Designing a nanobody against a Bacillales rRNA methyltransferase

Target, an rRNA methyltransferase from Bacillales: MWKLIDGKLIQTTDTSRVKFRTNVSKSIIDQLNTLAIQYDTHPNYLLESGLQAVLKQGVIQFDKKSRPKDRIQYKTTYDKELLLEIKDFAKAHKLSANDVLEYSVHFIDFNSVKKRSYKYRIEKL

Starting nanobody binder, numbered sequentially along its chain: QLQLVESGGGLVQAGGSMRLSCAASRNVVFLEVGWHRQAPGKQRELVAKITLTSTDYADSVKGRFTISRDNTKNTVYLQMNSLKVEDTAVYYCAATDIPFSKEYWGQGTQVTVSS

Predicted complex (target, then binder):
Amino acid sequence: MWKLIDGKLIQTTDTSRVKFRTNVSKSIIDQLNTLAIQYDTHPNYLLESGLQAVLKQGVIQFDKKSRPKDRIQYKTTYDKELLLEIKDFAKAHKLSANDVLEYSVHFIDFNSVKKRSYKYRIEKL
Amino acid sequence: QLQLVESGGGLVQAGGSMRLSCAASRNVVFLEVGWHRQAPGKQRELVAKITLTSTDYADSVKGRFTISRDNTKNTVYLQMNSLKVEDTAVYYCAATDIPFSKEYWGQGTQVTVSS
Repeated sequence: MWKLIDGKLIQTTDTSRVKFRTNVSKSIIDQLNTLAIQYDTHPNYLLESGLQAVLKQGVIQFDKKSRPKDRIQYKTTYDKELLLEIKDFAKAHKLSANDVLEYSVHFIDFNSVKKRSYKYRIEKL
Repeated sequence: QLQLVESGGGLVQAGGSMRLSCAASRNVVFLEVGWHRQAPGKQRELVAKITLTSTDYADSVKGRFTISRDNTKNTVYLQMNSLKVEDTAVYYCAATDIPFSKEYWGQGTQVTVSS
């Protein structure tokens, strides 16, 4: 991550993000990777957009019998506070974080997707 | 969980053009979305389908019909050009959520092509 400090561009580590291991449908992961290229973004930014939308609406209608059969290990980074909220949300609804992640892709807001350089742009504001 | 509403059907003369819309209650980017049609006395048939990476068409409409998606409006379109009387049918929008093995259907919209 790059920050502008005293007129100098300095590379820093983004401590607001944490790595988290999940198991998510391979089909969904492949589609997220394709979309990330199309929208000039990262797959985890797309996931976070959907997760934020689900948290805002506060409801989830998930059929446990319809859980994907092609789940694979998927490790990536998330905003720390968002991840904590998602874990609490999943627990409150008696679901796994995997369930909430997979459900949330249907709520990605493609009108306001974070770009690949989003963190640098925020720090310039 | 997913509602699909078709619109844009009606009466059109042969050789004309028409665009059908399938409005979804949420994004359908991760779904396989298709247009199907059922002509009087015939079985329902797939006309066109769209996924994130591909489109596919029935031979009878190839080159005349174009399926497209607007992800900002949660809408899938079927542009129908060079319409023929045999294109007369009720057109249905359907979506398949393959990882979850779920299928959703709209109520249909009538397309009538007059000679």

All structures and binding effects here are computed, not measured.

1. Up, down or flat: where does binding go with leucine in place of the binder's Phe30, in CDR1? Result: Flat, by prediction, so the starting design stays. Phenylalanine lies against target Gln31, Leu32, Leu35, Val105 and Ile108. The smaller leucine lets go of Leu32 and Ile108, but its backbone hydrogen-bonds to target Gln31, which may offset the loss.

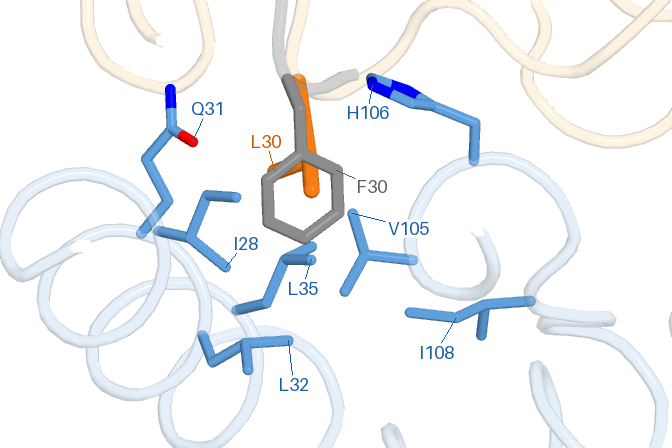
Leucine (orange) in place of Phe30 (gray), with target residues including Gln31, Leu35 and Val105 in blue. Dashes in these pictures mark polar contacts in a single prediction; the text goes by what most predictions agree on, which may be fewer bonds.

2. True or false: phenylalanine in place of the binder's Leu31, in CDR1, weakens binding? Result: False; predicted binding barely shifts, and the replacement is not kept. Either side chain rests on target His106. Elsewhere, added packing may balance lost hydrogen bonds, including one from binder Asn27 to target Val105.

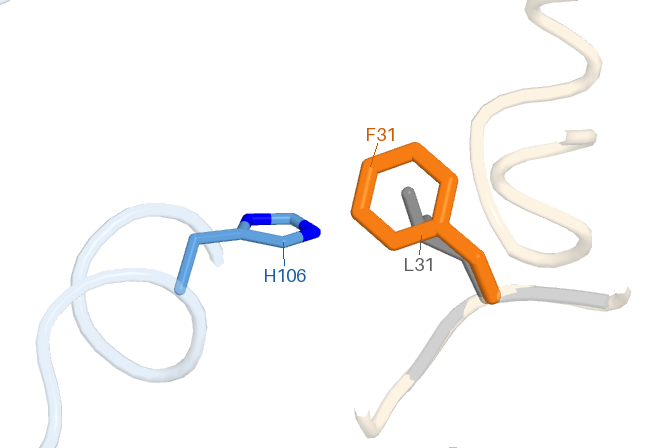
Phenylalanine in place of Leu31, with target His106.

3. Would glutamine in place of Val29 in CDR1, with histidine in place of Pro99 in CDR3, be a gain or a loss? Result: A predicted loss. Glutamine keeps valine's contact with target Leu35 but not Phe110, while histidine meets target Ile28 instead of Pro68. Binder Phe100 also loses packing, and Lys102 its salt bridge to target Asp63. Either replacement could be responsible.

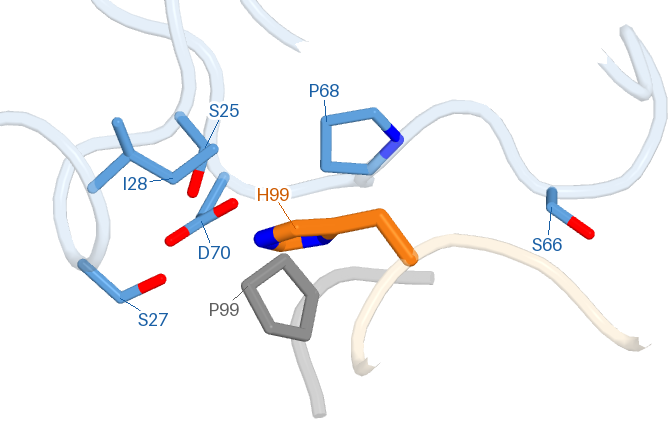
Histidine in place of Pro99, with target residues including Ile28 and Pro68.

4. Does binding survive tyrosines in place of both Arg26 and Asn27 in CDR1? Result: Yes, it is predicted to be about the same, and the pair is not kept. The original residues' hydrogen bonds to target Val105 and His106 disappear, leaving Tyr26 against target Phe107 and Tyr27 against His106. Aromatic packing may make up the difference.

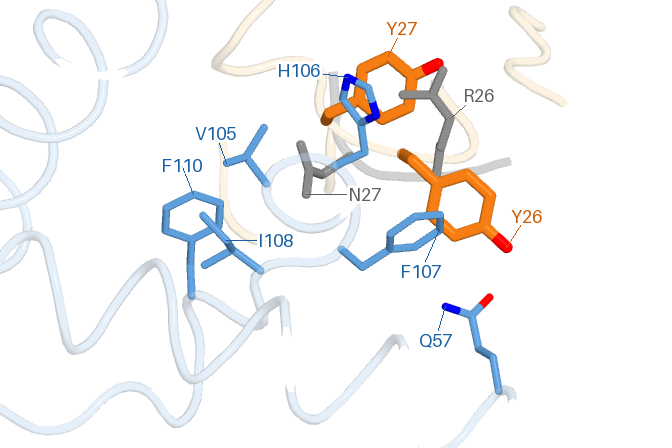
Tyrosines in place of Arg26 and Asn27, with target residues including His106 and Phe107.

5. Does glycine in place of Leu31 in CDR1 make this a weaker binder? Result: No, a stronger one by prediction, and it becomes the best design so far. Leucine's packing on target His106 gives way to a backbone hydrogen bond to target Gln31, and framework Thr72 gains one to target Asn111. Having no side chain may let the loop settle more favorably.

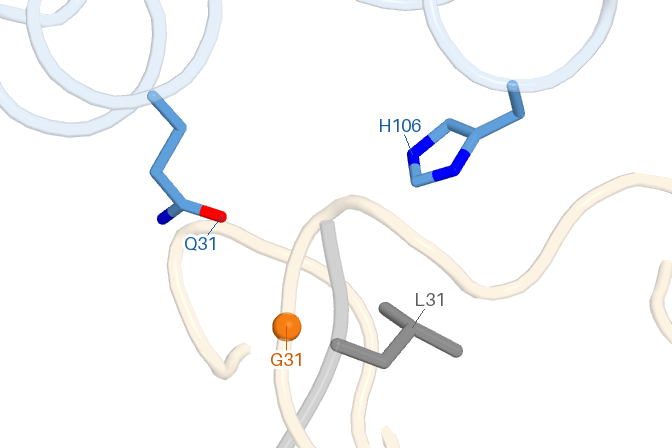
Glycine in place of Leu31, with target Gln31 and His106.

6. Is binding up, down or flat with valine in place of Leu52 in CDR2 and leucine in place of Asp97 in CDR3? Result: Flat, as modelled, so neither is carried forward. Valine reaches the same target residues, Gln31, Thr34 and Leu35, and position 97 still touches target His106. The preserved packing may explain the tolerance.

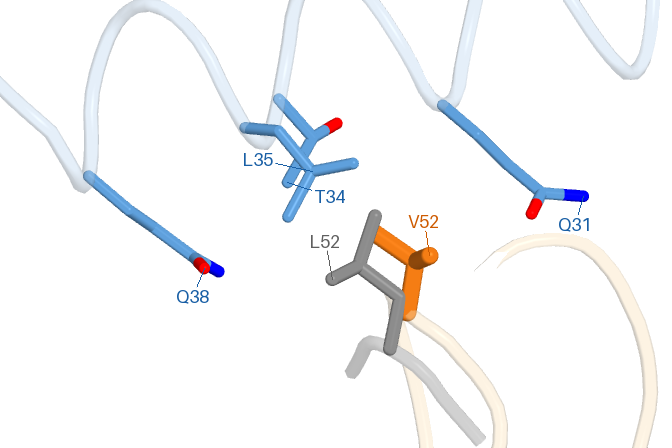
Valine in place of Leu52, with target Gln31, Thr34, Leu35 and Gln38.

7. True or false: leucine in place of the binder's Asn27 weakens binding? Result: True, predicted binding is much weaker. Leucine still touches target His106 and Phe110, but it cannot make the amide's hydrogen bonds to the backbone of target Val105 and His106, a likely cause. Framework hydrogen bonds to target Tyr39 and Asn111 also go.

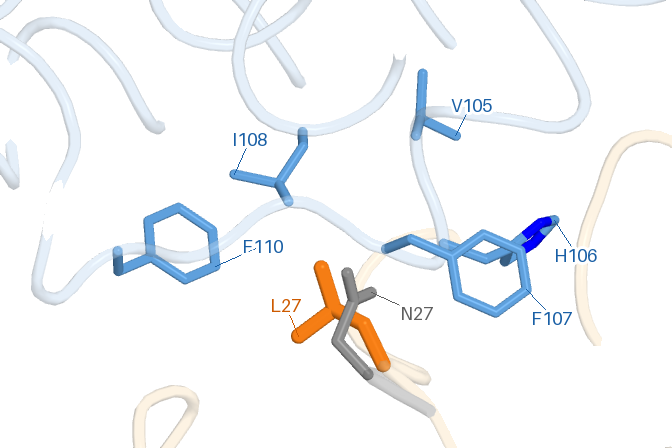
Leucine in place of Asn27, with target residues including Val105, His106 and Phe110.

8. Would leucine in place of Phe30 in CDR1, with glycine in place of Ser101 in CDR3, be a gain or a loss? Result: A large predicted loss. Of phenylalanine's partners, leucine retains only target Gln31 and Val105. Position 101 has no lasting contact either way. Leucine alone is neutral in variant 1, so a looser CDR3 or the neighboring binder Gly31 may matter here.

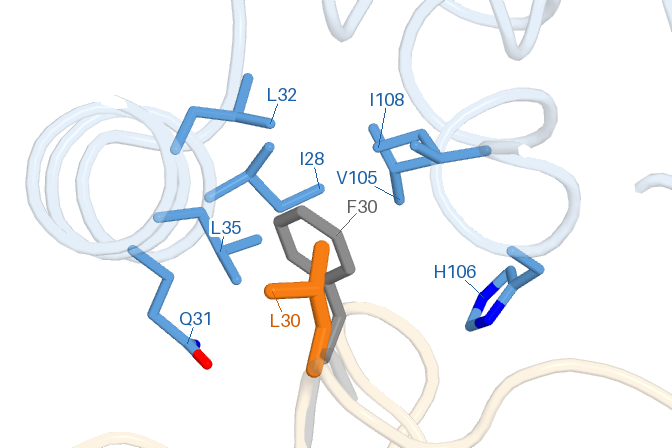
Leucine in place of Phe30, with target residues including Gln31 and Val105.

9. Does binding survive threonine in place of the binder's Asn27 intact? Result: No, it is predicted to weaken sharply. Packing on target His106 and Phe110 remains, but the side-chain hydrogen bonds to the target backbone vanish. Polarity alone seems insufficient, perhaps because threonine lacks asparagine's reach.

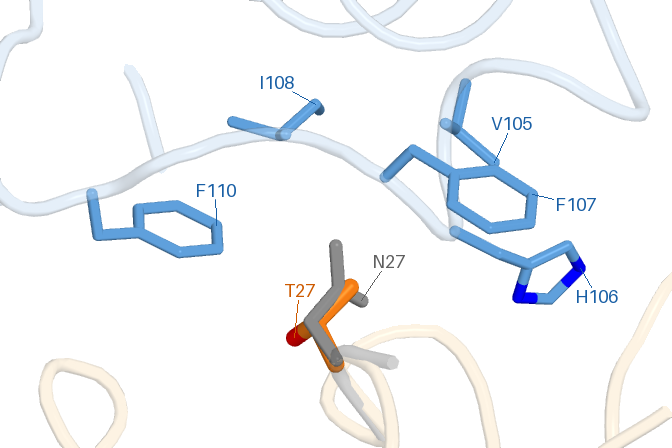
Threonine in place of Asn27, with target residues including Val105 and His106.

10. Does arginine in place of Phe30 in CDR1, with glycine in place of Ile98 in CDR3, make a weaker binder? Result: Yes, far weaker by prediction. The binder adopts a different pose, with arginine against target His106, Phe107, Ile108 and Phe110, away from Leu35 and Val105. Glycine loses isoleucine's contact with target Ile28. A charge probably suits phenylalanine's greasy site poorly, though the two effects cannot be separated.

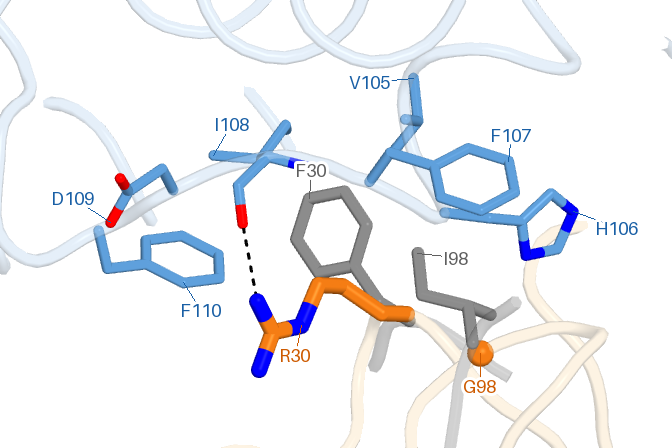
Arginine in place of Phe30 and glycine in place of Ile98, the old binder laid onto the new pose, with target residues including His106 and Phe110.

11. Is binding up, down or flat with threonine in place of Val28 and glycine in place of Phe30, both in CDR1? Result: Far down, as computed. The binder cannot be placed reliably, so its new contacts are unknown. Val28 has no steady hold on the target to lose, which makes removal of the well-packed ring the likelier, though unproven, cause.

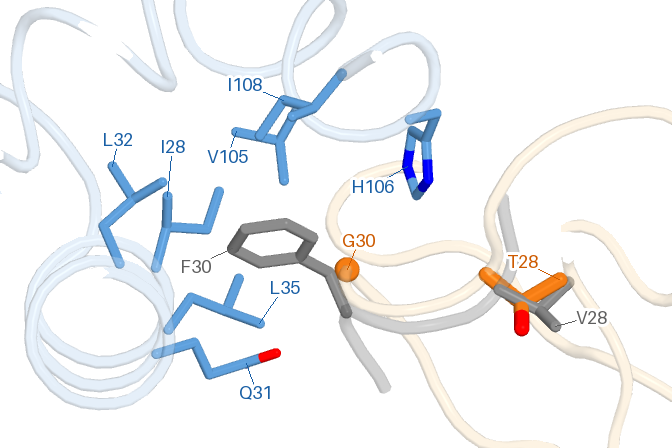
Threonine in place of Val28 and glycine in place of Phe30, with target residues including Leu35 and Val105.

12. Would leucines in place of both Phe30 in CDR1 and Thr96 in CDR3 be a gain or a loss? Result: A predicted gain, and both join Gly31 in the best design so far. Leu30 keeps target Gln31 and Val105, trading Leu32, Leu35 and Ile108 for Ile28 and His106. Position 96 has no stable target contact before or after. Binder Leu52 and Asp97 gain hydrogen bonds to target Gln38 and His106, respectively. Leu96 may help shape CDR3, but neither replacement can be credited alone.

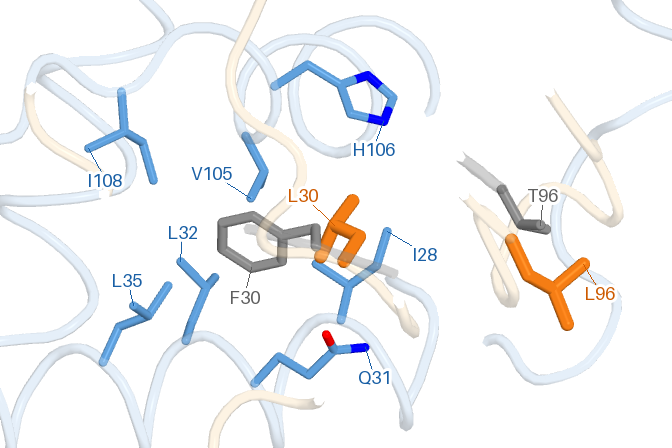
Leucines in place of Phe30 and Thr96, with target residues including Ile28, Val105 and His106.

13. True or false: histidine in place of Arg26, with serine in place of Asn27, weakens the binder? Result: True, and the predicted drop is large. Histidine retains arginine's contacts with target His106 and Phe107. The short serine loses target Phe110 and asparagine's side-chain hydrogen bonds, echoing variants 7 and 9, although histidine may contribute too.

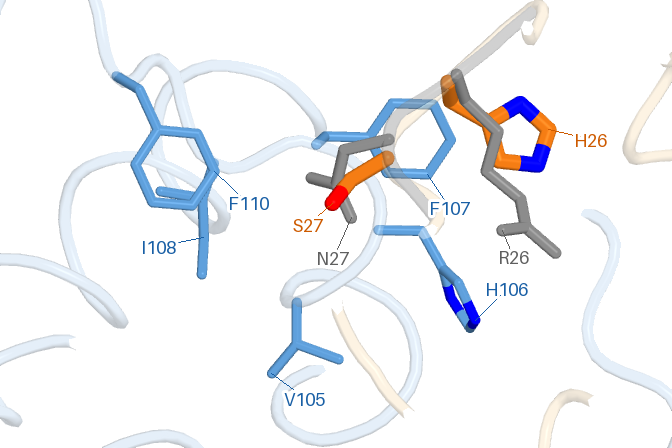
Histidine in place of Arg26 and serine in place of Asn27, with target residues including His106, Phe107 and Phe110.

14. Does binding survive lysine in place of the binder's Arg26 intact? Result: No, modelled binding falls steeply. Both are positive and both touch target His106 and Phe107, so these contacts do not explain it. Arginine's flat tip may suit those rings better, and binder Gly31 also loses its hydrogen bond to target Gln31.

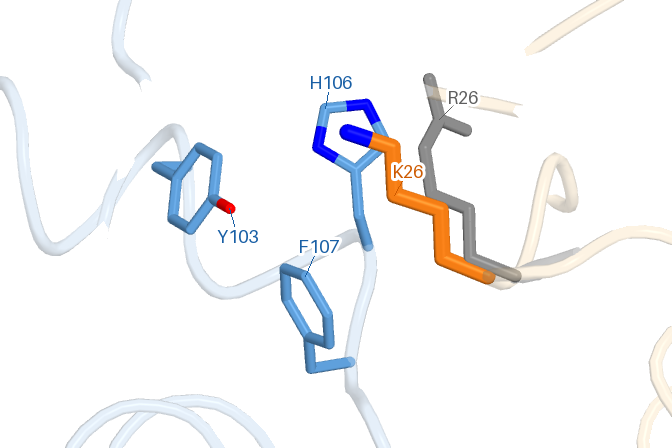
Lysine in place of Arg26, with target Tyr103, His106 and Phe107.

15. Does aspartate in place of the binder's Gly31 weaken binding? Result: Yes, it is predicted to be weaker. Aspartate only grazes target His106, and the backbone hydrogen bond to target Gln31 passes to binder Leu30, which loses packing on target Ile28 and His106. A charged side chain here may unsettle the loop while adding little.

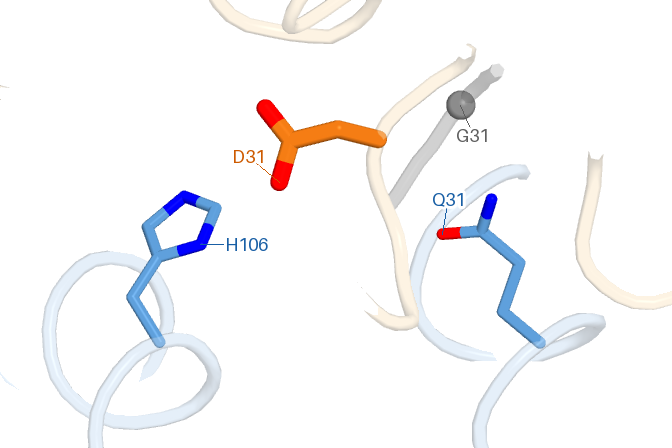
Aspartate in place of Gly31, with target Gln31 and His106.

16. Is binding up, down or flat with methionine in place of the binder's Arg26 and serine in place of its Asn27? Result: Far down, by prediction. Methionine still lies against target His106 and Phe107, while serine again gives up the amide's hydrogen bonds and target Phe110. Serine is the feature shared with variant 13, but both variants also remove arginine.

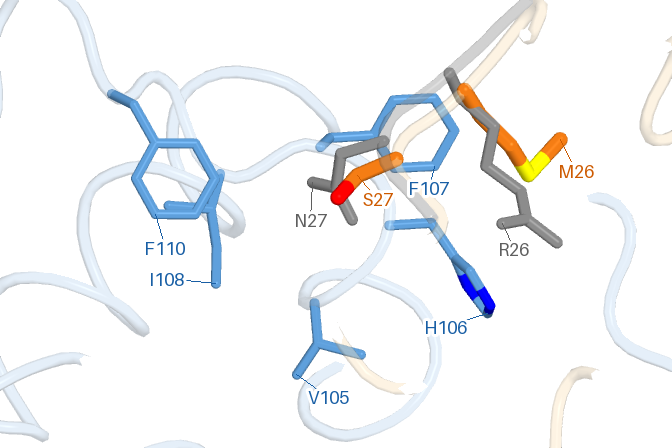
Methionine in place of Arg26 and serine in place of Asn27, with target residues including His106, Phe107 and Phe110.

17. True or false: isoleucine in place of the binder's Leu30 weakens binding? Result: True, computed binding weakens. Isoleucine holds target Gln31 and Val105 but misses Ile28 and His106. The two side chains are the same size, so branching nearer the backbone probably fits this surface less well.

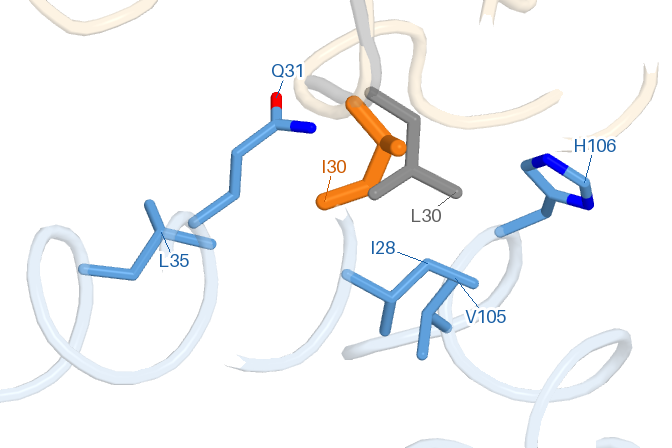
Isoleucine in place of Leu30, with target residues including Ile28 and His106.

18. Would phenylalanine in place of Gly31 in CDR1, with tyrosine in place of Phe100 in CDR3, be a gain or a loss? Result: A large predicted loss. Position 31 swaps its hydrogen bond to target Gln31 for packing on His106. Tyrosine hydrogen-bonds to target Glu102 but loses Ile28 and His106. Restoring bulk at 31 plausibly undoes the gain of variant 5, though tyrosine's share is unknown.

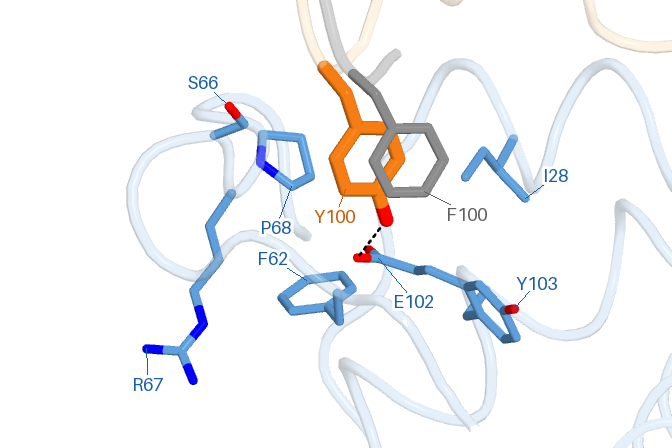
Tyrosine in place of Phe100, with target residues including Phe62, Pro68 and Glu102.

19. Does binding survive threonine in place of Val29 in CDR1 intact? Result: No, it is predicted to be far weaker. Both side chains touch target Leu35 and Phe110, but threonine brings a hydroxyl to this hydrophobic patch, probably shedding water without a hydrogen bond in return. The loss in variant 3, which includes a polar glutamine here, fits that reading.

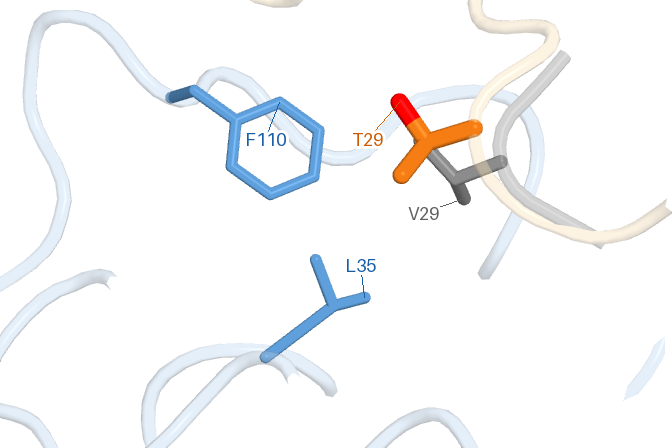
Threonine in place of Val29, with target Leu35 and Phe110.

The best design overall is variant 12, with leucine in place of Phe30, glycine in place of Leu31 and leucine in place of Thr96. It is predicted to bind far better than the starting design, with a confidently modelled interface.

Final sequence: QLQLVESGGGLVQAGGSMRLSCAASRNVVLGEVGWHRQAPGKQRELVAKITLTSTDYADSVKGRFTISRDNTKNTVYLQMNSLKVEDTAVYYCAALDIPFSKEYWGQGTQVTVSS

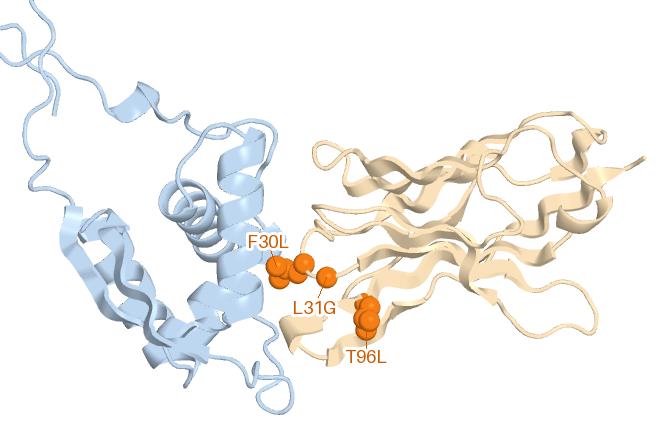
The final complex, with the target pale blue, the binder pale orange and side chains that differ from the start as orange spheres.

The predictions favor a binder whose CDR1 fits closely against the target's Gln31, Leu35 and the stretch from Val105 to Phe110. On the binder, that means arginine at 26 against the target's rings, asparagine at 27 to hydrogen-bond to its backbone, nonpolar valine at 29, and glycine at 31. Position 30 favors a sizable hydrophobic side chain, either phenylalanine or, best of those tried, leucine paired with Leu96. Binder Leu52, Asp97, Phe100, Lys102 and framework Asn71 and Thr72 extend the interface, though none is tested alone.

The predictions disfavor lysine at 26, leucine or threonine at 27, threonine at 29, isoleucine at 30 and aspartate at 31. Serine at 27 and arginine or glycine at 30 also fare badly, but are seen only in pairs, while tyrosines at both 26 and 27 are tolerated. In this loop, even replacements that look conservative can cost much of the predicted binding.